# Mutating a minibinder against a Bacilli glutamine amidotransferase domain-containing protein

Target sequence: MNIHIIQHVSFENPGRIMDWIQENNHTVEIIKVFNGESLPKVEEVSFLIVLGGPMSANDTEQWIQDERHLIKQVVDSGKPMLGICLGAQQLAKAYGSDIISTPKEVGWHSVTSLTQNFHPSKEYTVLHWHGEGFTKPFHATPLYSTEKWENQGFSLFNAIGLQFHFETTKETVKEIVEADSQFLSQSVFSVTRGKTIDFTVPDENKDILFLILNTLEREVKLKDMYLRKRTFKCVFDSQLKT

Starting binder, 74 residues: MEKISKEDKEMLSDIFTEDLYRIAYYAYEDPENKEKYKKIFDEAVEFFKDFMEEYDIDAEPSISRARRFFEKYV

Predicted structure:
């Protein structure tokens, strides 16, 4: 499968997603919007991943609106999508959520799983890096929460949005801290630059990320069993939207 | 003889439920075309019954959940 990844800044890169792509013999096209690279057309997308970034989903720049439109088209077409941080906010906003200020959750801290679909229901230590969040999309199933902000993750149709990061490596954490260390001082968590960089990335972050990605991929393969039938294809027809 | 795994049957049931929810969401988003979306929803339900019967999957739980959602929000 060819994976399209939208990357908004150099220091928020795919991390462990590249390991999943390699281990599953997928191909990848990384669209670096910060280099002026153009977004793909929905017809070119088989699996979309939208990464984080320092921008706001409420910004009025044309590329932010174009990205959100592409996300809606991809998900409406029944194609899998994973949104991380800004990408999750863009997904939520594409389906009618408000993007609002939240407590600044920055650094390593727990997230509570609200589901058993991918893993045991418990707390997981993840990297947080946000000061905005989303209201729950109208139809979405909540997946994760924190004490200070309940909407940390959701599934909606064939898409998953995560406000936090499972994809991190020690190197990617160092890159974001070095690029954006001022944000750590504003955190509601008791964190430092050194402790954040030196924190051992939990192995289970990668394992859960891979389960999520595998689930999204498997859904595509199972949908192909019935999308080939003429009658059902109308669910994803553009005329359904008009 | 079964042609797909039990895990795949469960995943298909979830996928069909989400696709029915999608039609209901589009009807909610575009109430001027409510009757169009109701027709599409009913057609999709008939398709899912036939498809799920072919693969020996009980369609009633999925259809019931999706119809309750449709009636609540559309």
């Amino acid at each position: 499968m060819n994976i399209h990844i939208i990357q908004h800044v150099s220091f928020e890169n795919p991390g462990r997603i590249m390991d999943w792509i390699q281990e599953n013999n997928h191909t990848v096209e990384i669209i670096k919007v910060f280099n002026g690279e153009s977004l793909p057309k929905v017809e070119e997308v088989s699996f979309l991943i939208v990464l984080g970034g320092p921008m706001s989903a409420n910004d009025t720049e044309q590329w932010i609106q174009d990205e959100r439109h592409l996300i809606k088209q991809v998900v409406d077409s029944g194609k899998p999508m994973l949104g991380i941080c800004l990408g999750a906010q863009q997904l939520a906003k594409a389906y009618g959520s408000d993007i609002i200020s939240t407590p600044k959750e920055v650094g390593w801290h727990s997230v509570t799983s609200l589901t058993q679909n991918f893993h045991p229901s418990k707390e997981y230590t993840v990297l947080h890096w946000h000061g905005e969040g989303f209201t729950k999309p109208f139809h979405a199933t909540p997946l994760y929460s924190t004490e200070k902000w309940e909407n940390q993750g959701f599934s909606l149709f064939n898409a998953i949005g995560l406000q936090f990061h499972f994809e991190t490596t020690k190197e990617t954490v160092k890159e974001i801290v070095e690029a954006d260390s001022q944000f750590l001082s504003q955190s509601v968590f008791s964190v430092t630059r050194g402790k954040t960089i030196d924190f051992t990335v939990p192995d289970e972050n990668k394992d859960i990320l891979f389960l999520i990605l595998n689930t999204l991929e498997r859904e595509v393969k199972l949908k192909d069993m019935y999308l080939r039938k003429r009658t059902f294809k109308c669910v994803f027809d553009s005329q359904l939207k008009t | 003889m079964e042609k797909i795994s039990k895990e795949d049957k469960e995943m298909l049931s979830d996928i069909f439920t989400e696709d029915l929810y999608r039609i209901a969401y589009y009807a909610y988003e575009d109430p001027e075309n409510k009757e169009k979306y109701k027709k599409i929803f009913d057609e999709a339900v008939e398709f899912f019954k036939d498809f799920m019967e072919e693969y020996d999957i009980d369609a009633e739980p999925s259809i019931s959940r999706a119809r309750r959602f449709f009636e609540k929000y559309v």

The site on this glutamine amidotransferase domain-containing protein was largely helical. One side ran from target Arg218 through Leu222, Tyr226 and Phe232 to Lys241, and the other included Lys72, Asp76, Tyr95 and the loop residues Phe138, His139 and Phe157. The binder laid its first helix across both, with support from its second and third.

All structures were predictions, and the binding outcomes were computed from their interfaces, not measured. Each design was made from the running best and compared with it.

## Design 1: leucine 12 to isoleucine, arginine 22 to asparagine

In the binder's first helix, Leu12 rested against target Leu222 and Tyr226. Binder Arg22 hydrogen-bonded to target Asn158 and the Val75 backbone, and lay along Phe157 and Phe236.

Predicted affinity was far lower, and the starting binder remained the running best. The variant could not be placed reliably on the target. Asparagine probably lacked arginine's reach, but β-branched isoleucine also suits helices less well than leucine, so either could have contributed.

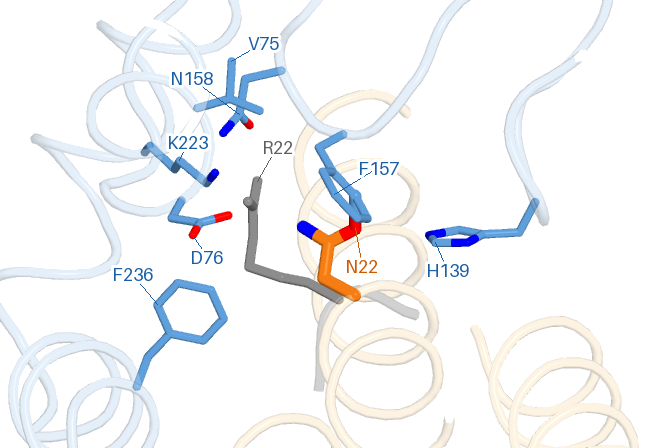
Arginine 22 to asparagine near target Val75, Phe157 and Asn158, with the old side chain gray, the new one orange and target residues blue. Throughout, dashed lines are the polar contacts of just the one model drawn; the text counts only contacts that most of the models share.

## Design 2: phenylalanine 48 to tyrosine

Phe48, in the binder's second helix, sat against target Phe232.

The modelled interface deteriorated, and the mutation was dropped. Tyr48 only grazed target Thr231. Other binder residues picked up contacts with target Tyr226 and Leu227, but binder Asp19 lost its salt bridge to target Lys223. The added hydroxyl may have fitted poorly in this nonpolar spot and disturbed its neighbors.

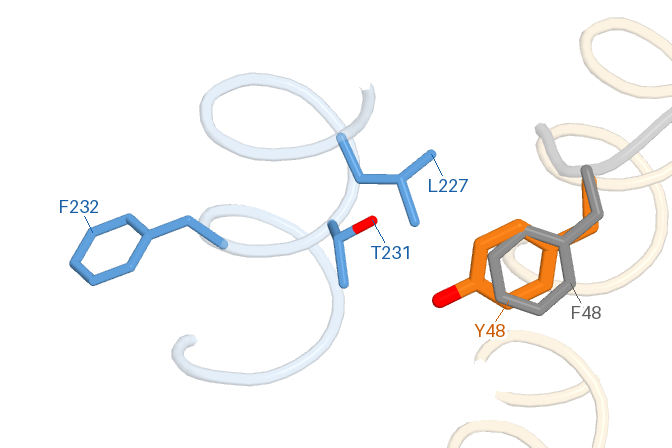
Phenylalanine 48 to tyrosine, with target Leu227, Thr231 and Phe232.

## Design 3: isoleucine 15 to phenylalanine, tyrosine 25 to leucine

Binder Ile15 nestled among target Glu219, Leu222, Lys223 and Tyr226. Further along the first helix, Tyr25 met the target's aromatic Tyr95, Phe138 and Phe157.

The pair was predicted to impair binding severely and was discarded. No dependable binding geometry emerged. A ring at 15 may have crowded the target helix, or leucine at 25 may have underfilled the aromatic patch; neither was tested alone.

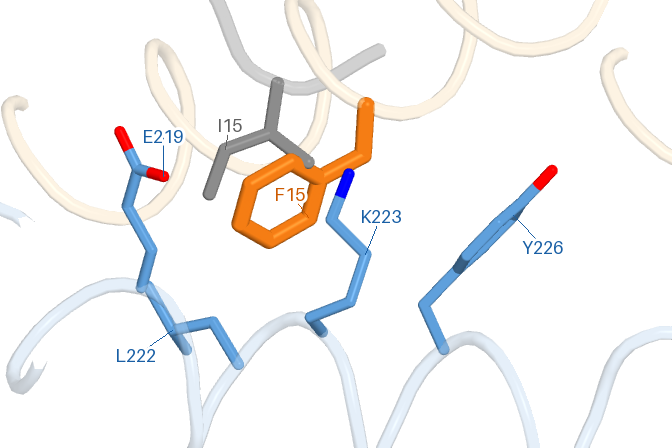
Isoleucine 15 to phenylalanine, with target Glu219, Leu222, Lys223 and Tyr226.

## Design 4: glutamate 29 to glutamine, phenylalanine 48 to tryptophan

Binder Glu29 formed salt bridges with target Lys72 and Lys241, while binder Phe48 touched target Phe232.

This design was predicted to bind worse and was not kept. The binder shifted, Gln29 held no consistent contact, and Trp48 leaned on target Leu227 instead. The salt bridge from binder Asp19 to target Lys223 disappeared again. Both larger rings at 48 thus accompanied a similar disruption, suggesting limited room, although the lost charge at 29 could also have mattered.

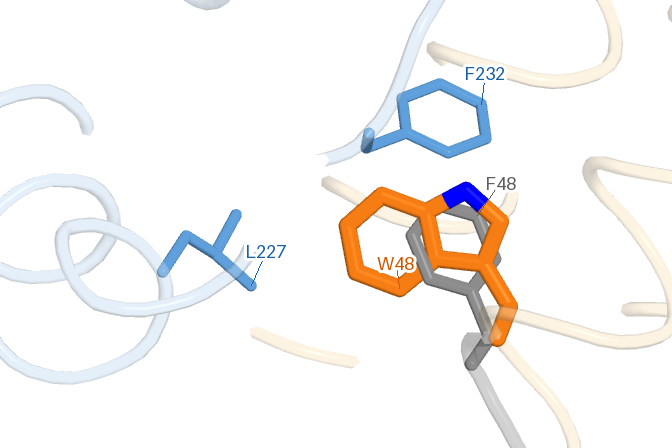
Phenylalanine 48 to tryptophan, with target Leu227 and Phe232.

## Design 5: tyrosine 26 to phenylalanine, phenylalanine 69 to tyrosine

Binder Tyr26 hydrogen-bonded to target Asp76 and lay against Asp76, Leu240 and Lys241. Phe69, in the binder's third helix, touched target Phe138 and His139.

The modelled interface improved, making this the running best. Phe26 stayed against target Asp76 and Lys241, and Tyr69 against His139. Binder Arg22 moved its backbone hydrogen bond from target Val75 to Asp76, while binder Glu18 lost one to the backbone of target Phe157. Removing the hydroxyl at 26 may have let Arg22 settle against Asp76, but the credit could not be divided between the mutations.

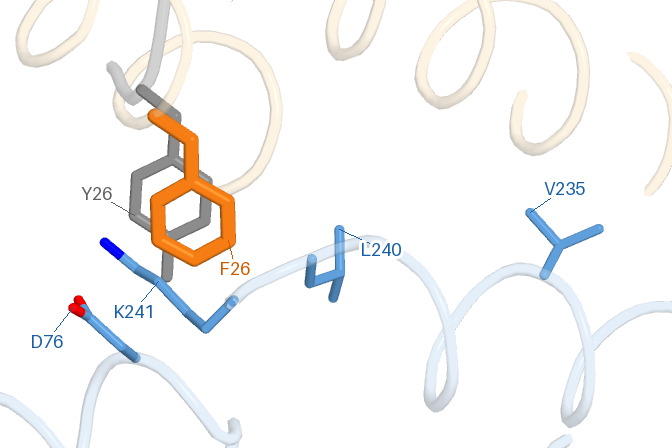
Tyrosine 26 to phenylalanine, with target Asp76, Val235, Leu240 and Lys241.

## Design 6: tyrosine 21 to lysine

Tyr21, in the binder's first helix, leaned on target His139.

Predicted affinity was higher, and Lys21 joined Phe26 and Tyr69 in the running best. The lysine merely brushed target Phe157. Elsewhere, binder Phe47 reached target Thr231, and binder Arg22 left target Phe236. These contacts did not clearly explain the result, though removing a bulky ring may have given neighboring residues room around His139.

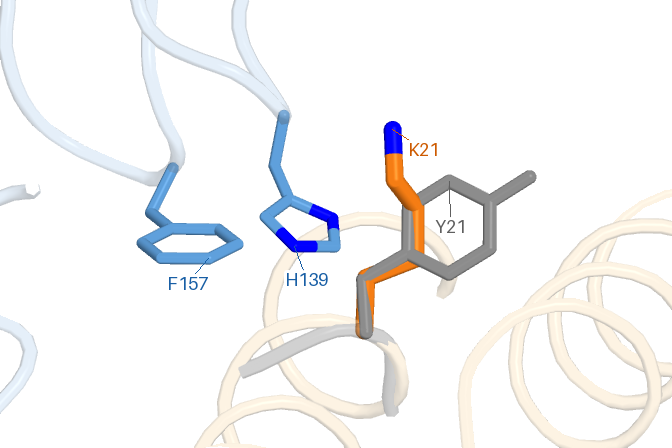
Tyrosine 21 to lysine, with target His139 and Phe157.

## Design 7: arginine 22 to glutamate, glutamate 43 to glutamine

Binder Arg22 now hydrogen-bonded to the target's Asp76 backbone and also contacted Gly78 and Phe157. Glu43, in the binder's second helix, touched target Val235.

A large predicted loss ruled this design out. Gln43 preserved its contact. Glu22 still met target Phe157, but lost the hydrogen bond and placed a negative charge near Asp76. The charge reversal was the likelier cause, although it was not isolated.

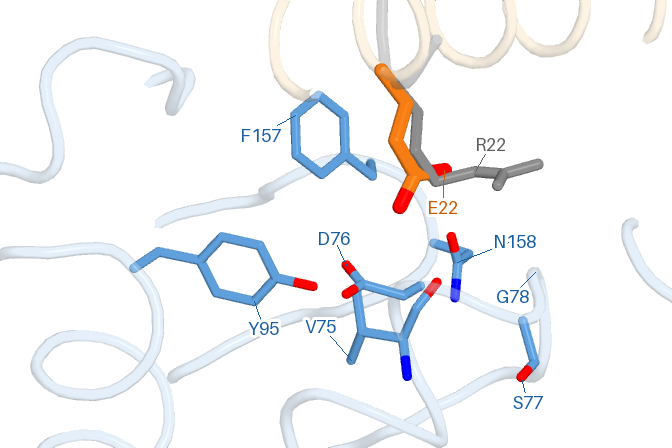
Arginine 22 to glutamate, with target residues including Asp76, Gly78 and Phe157.

## Design 8: isoleucine 4 to leucine, proline 61 to lysine

Ile4, in the binder's N-terminal loop, touched target Met225. Pro61, in its third helix, had no lasting target contact.

Predicted affinity was about the same, so neither mutation was carried forward. Leu4 still met Met225, and Lys61 stayed off the interface, leaving the target facing much the same surface.

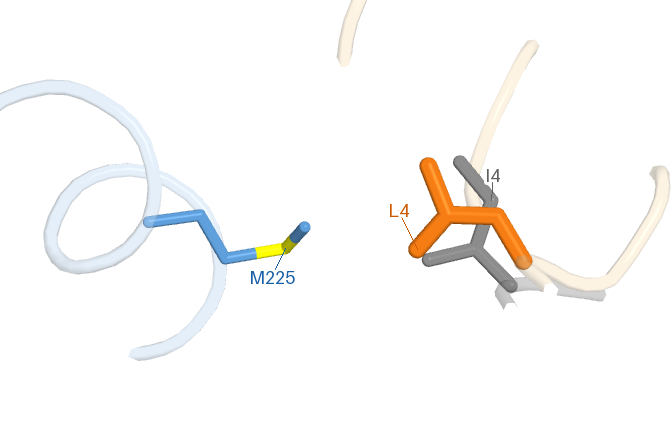
Isoleucine 4 to leucine beside target Met225.

## Design 9: phenylalanine 26 to asparagine, phenylalanine 51 to tryptophan

Binder Phe26 lay against target Asp76 and Lys241. Phe51, in the binder's second helix, covered target Met225, Tyr226 and Lys229.

The modelled interface deteriorated sharply, and the running best stood. Trp51 kept the same partners, whereas Asn26 only skimmed target Asp76 and Gln239. That pointed toward the missing ring at 26, though tryptophan's bulk may have contributed, since binder Phe47 lost contact with target Tyr226.

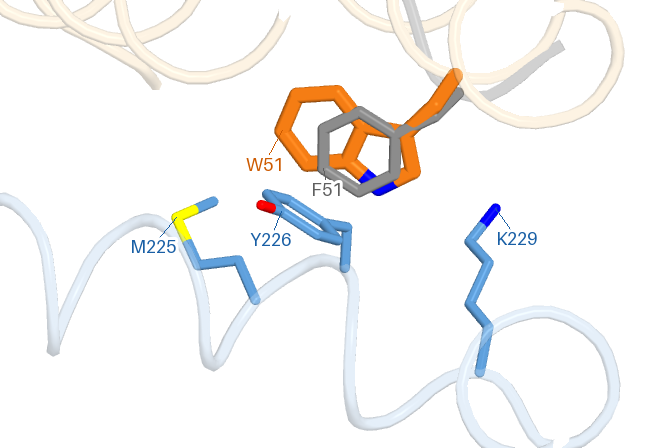
Phenylalanine 51 to tryptophan, with target Met225, Tyr226 and Lys229.

## Design 10: isoleucine 4 to leucine, arginine 67 to glutamine

Binder Ile4 rested on target Met225, while Arg67, in the binder's third helix, had no regular partner on the target.

Predicted binding was essentially unchanged, and the pair was set aside. Leu4 retained its contact and Gln67 made none. Binder Ile40 slipped away from target Gln239 at no evident cost.

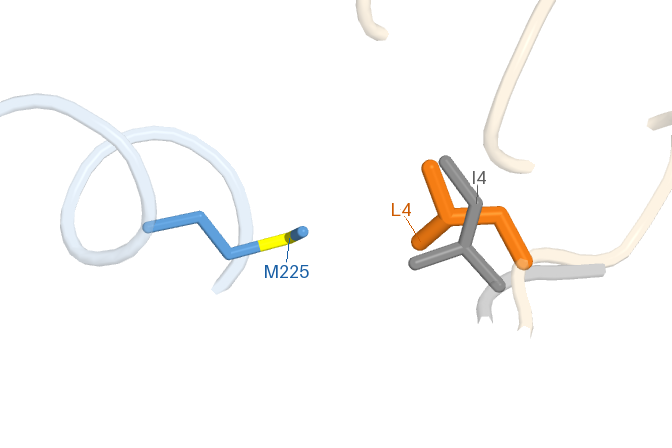
Isoleucine 4 to leucine, shown with target Met225.

## Design 11: aspartate 14 to asparagine

Asp14 belonged to the binder's first helix but did not consistently touch the target.

The modelled interface neither improved nor deteriorated appreciably, so aspartate stayed. Asn14 found no partner either, suggesting that the charge here mattered little.

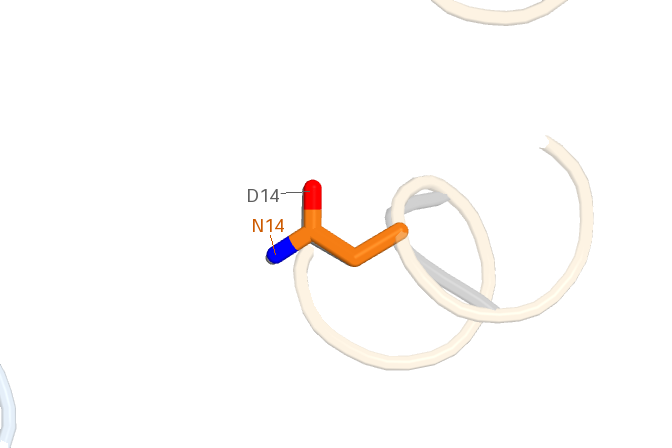
Aspartate 14 to asparagine, with no target residue close enough to draw.

## Design 12: isoleucine 4 to leucine

This design isolated the mutation at binder Ile4, the neighbor of target Met225.

It was predicted to bind about equally well and was not adopted. Leucine made the same contact, so this edge of the site apparently accepted either branching pattern.

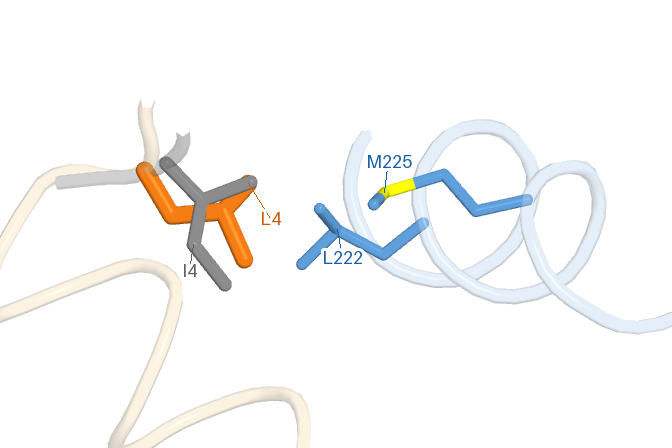
Isoleucine 4 to leucine, with target Leu222 and Met225.

## Design 13: phenylalanine 26 to leucine

The ring of binder Phe26 contacted target Asp76 and Lys241.

The mutation was predicted to impair binding greatly, and phenylalanine was retained. Leu26 made only glancing contact with target Asp76 and Leu240. Hydrophobicity alone was evidently insufficient. Tyrosine and phenylalanine both reached Asp76 and Lys241, while leucine and asparagine did not span them, suggesting a need for an aromatic ring's length and flat face.

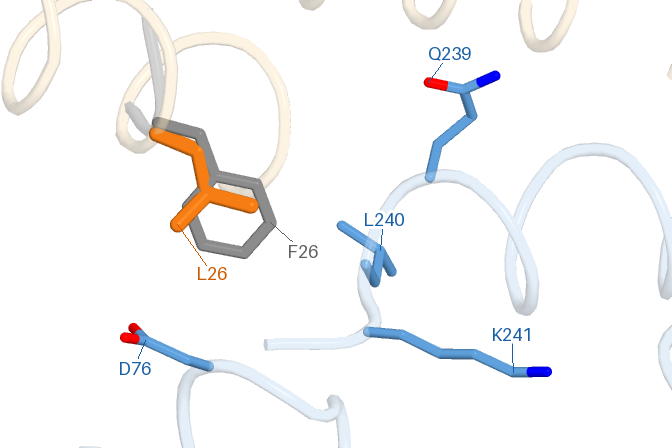
Phenylalanine 26 to leucine, with target Asp76, Gln239, Leu240 and Lys241.

## Design 14: isoleucine 4 to leucine, aspartate 14 to asparagine

Binder Ile4 bordered target Met225, and binder Asp14 had no stable target contact.

Predicted affinity held level, leaving the running best in place. Leu4 stayed on Met225 and Asn14 remained unengaged, just as when each was tried separately.

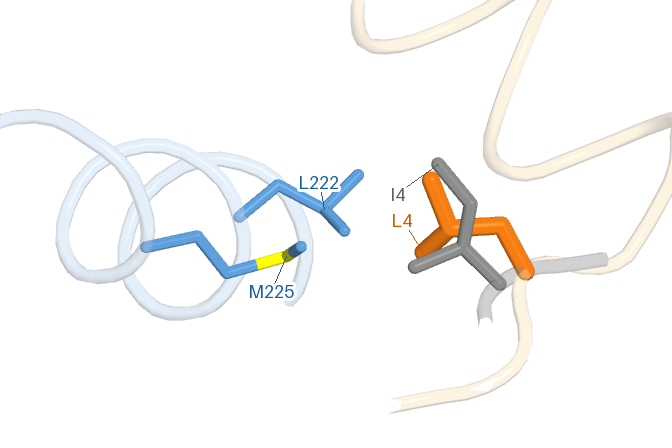
Isoleucine 4 to leucine near target Leu222 and Met225.

## Design 15: aspartate 8 to valine, arginine 22 to glutamine

Early in the binder's first helix, Asp8 formed a salt bridge with target Arg218 and touched Leu222. Binder Arg22 engaged target Asp76, Gly78 and Phe157.

This design was predicted to bind far worse and was discarded. Its placement on the target was too uncertain to read contacts from. Valine could not form the salt bridge, and glutamine lacked arginine's length and charge. Every replacement of Arg22 had accompanied a large predicted loss, but always alongside another mutation.

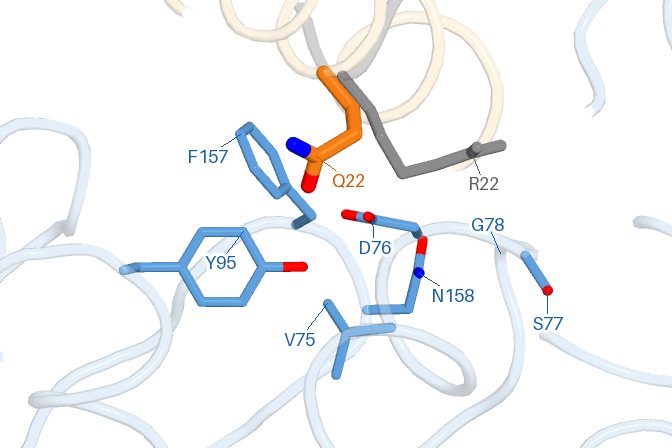
Arginine 22 to glutamine, laid onto the earlier design's pose, with target residues including Asp76, Gly78 and Phe157.

## Design 16: phenylalanine 70 to tryptophan

Phe70, in the binder's third helix, had no persistent contact with the target.

There was no clear predicted gain or loss, and the mutation was left out. Trp70 also stayed clear of the target, which probably explained why the extra bulk added nothing.

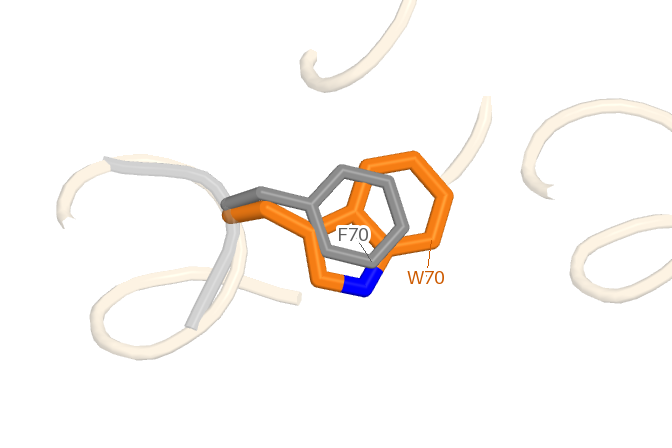
Phenylalanine 70 to tryptophan, with no target residue near enough to show.

## Design 17: arginine 68 to glutamate

Arg68, also in the binder's third helix, had no steady partner on the target.

Predicted affinity hardly moved, so arginine stayed. Glu68 made no contact either. Unlike position 22, this one was presumably too remote for a charge reversal to matter.

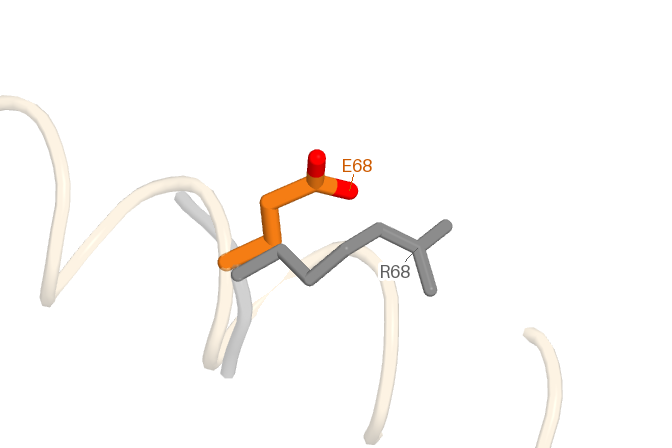
Arginine 68 to glutamate, with no target residue within drawing range.

## What this target wants from a binder

The overall best was design 6, combining tyrosine 21 to lysine, tyrosine 26 to phenylalanine and phenylalanine 69 to tyrosine. It was predicted to bind far better than the starting binder, with a confidently modelled interface in which binder Tyr69 hydrogen-bonded to target His139.

Final sequence: MEKISKEDKEMLSDIFTEDLKRIAYFAYEDPENKEKYKKIFDEAVEFFKDFMEEYDIDAEPSISRARRYFEKYV

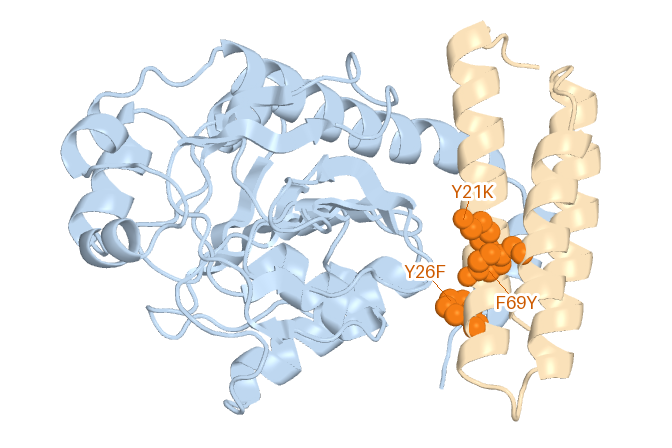
The final complex, with the target pale blue, the binder pale orange and side chains that differ from the start as orange spheres.

The predictions favored a nonpolar face against the target's Leu222 to Phe232 stretch, supplied by binder Met11, Leu12, Ile15, Phe16, Phe47, Phe48 and Phe51. Around it, binder Asp8, Asp19, Glu29 and Glu54 paired with target Arg218, Lys223, Lys72/Lys241 and Lys229, respectively. Most of these roles rested on modelled contacts, without individual tests.

Across the site, the models favored an aromatic ring at binder position 26 and, on less direct evidence, arginine at 22 reaching the target's Asp76 backbone and tyrosine at 25 against target Tyr95 and Phe157. Lysine was preferred to tyrosine at 21, and Tyr69 was supported only together with Phe26.

The predictions argued against smaller, nonaromatic residues at binder position 26, enlarging Phe48, and shortening Arg22 or reversing its charge. The mutations tried at binder positions 4, 14, 61, 67, 68 and 70 offered no predicted advantage.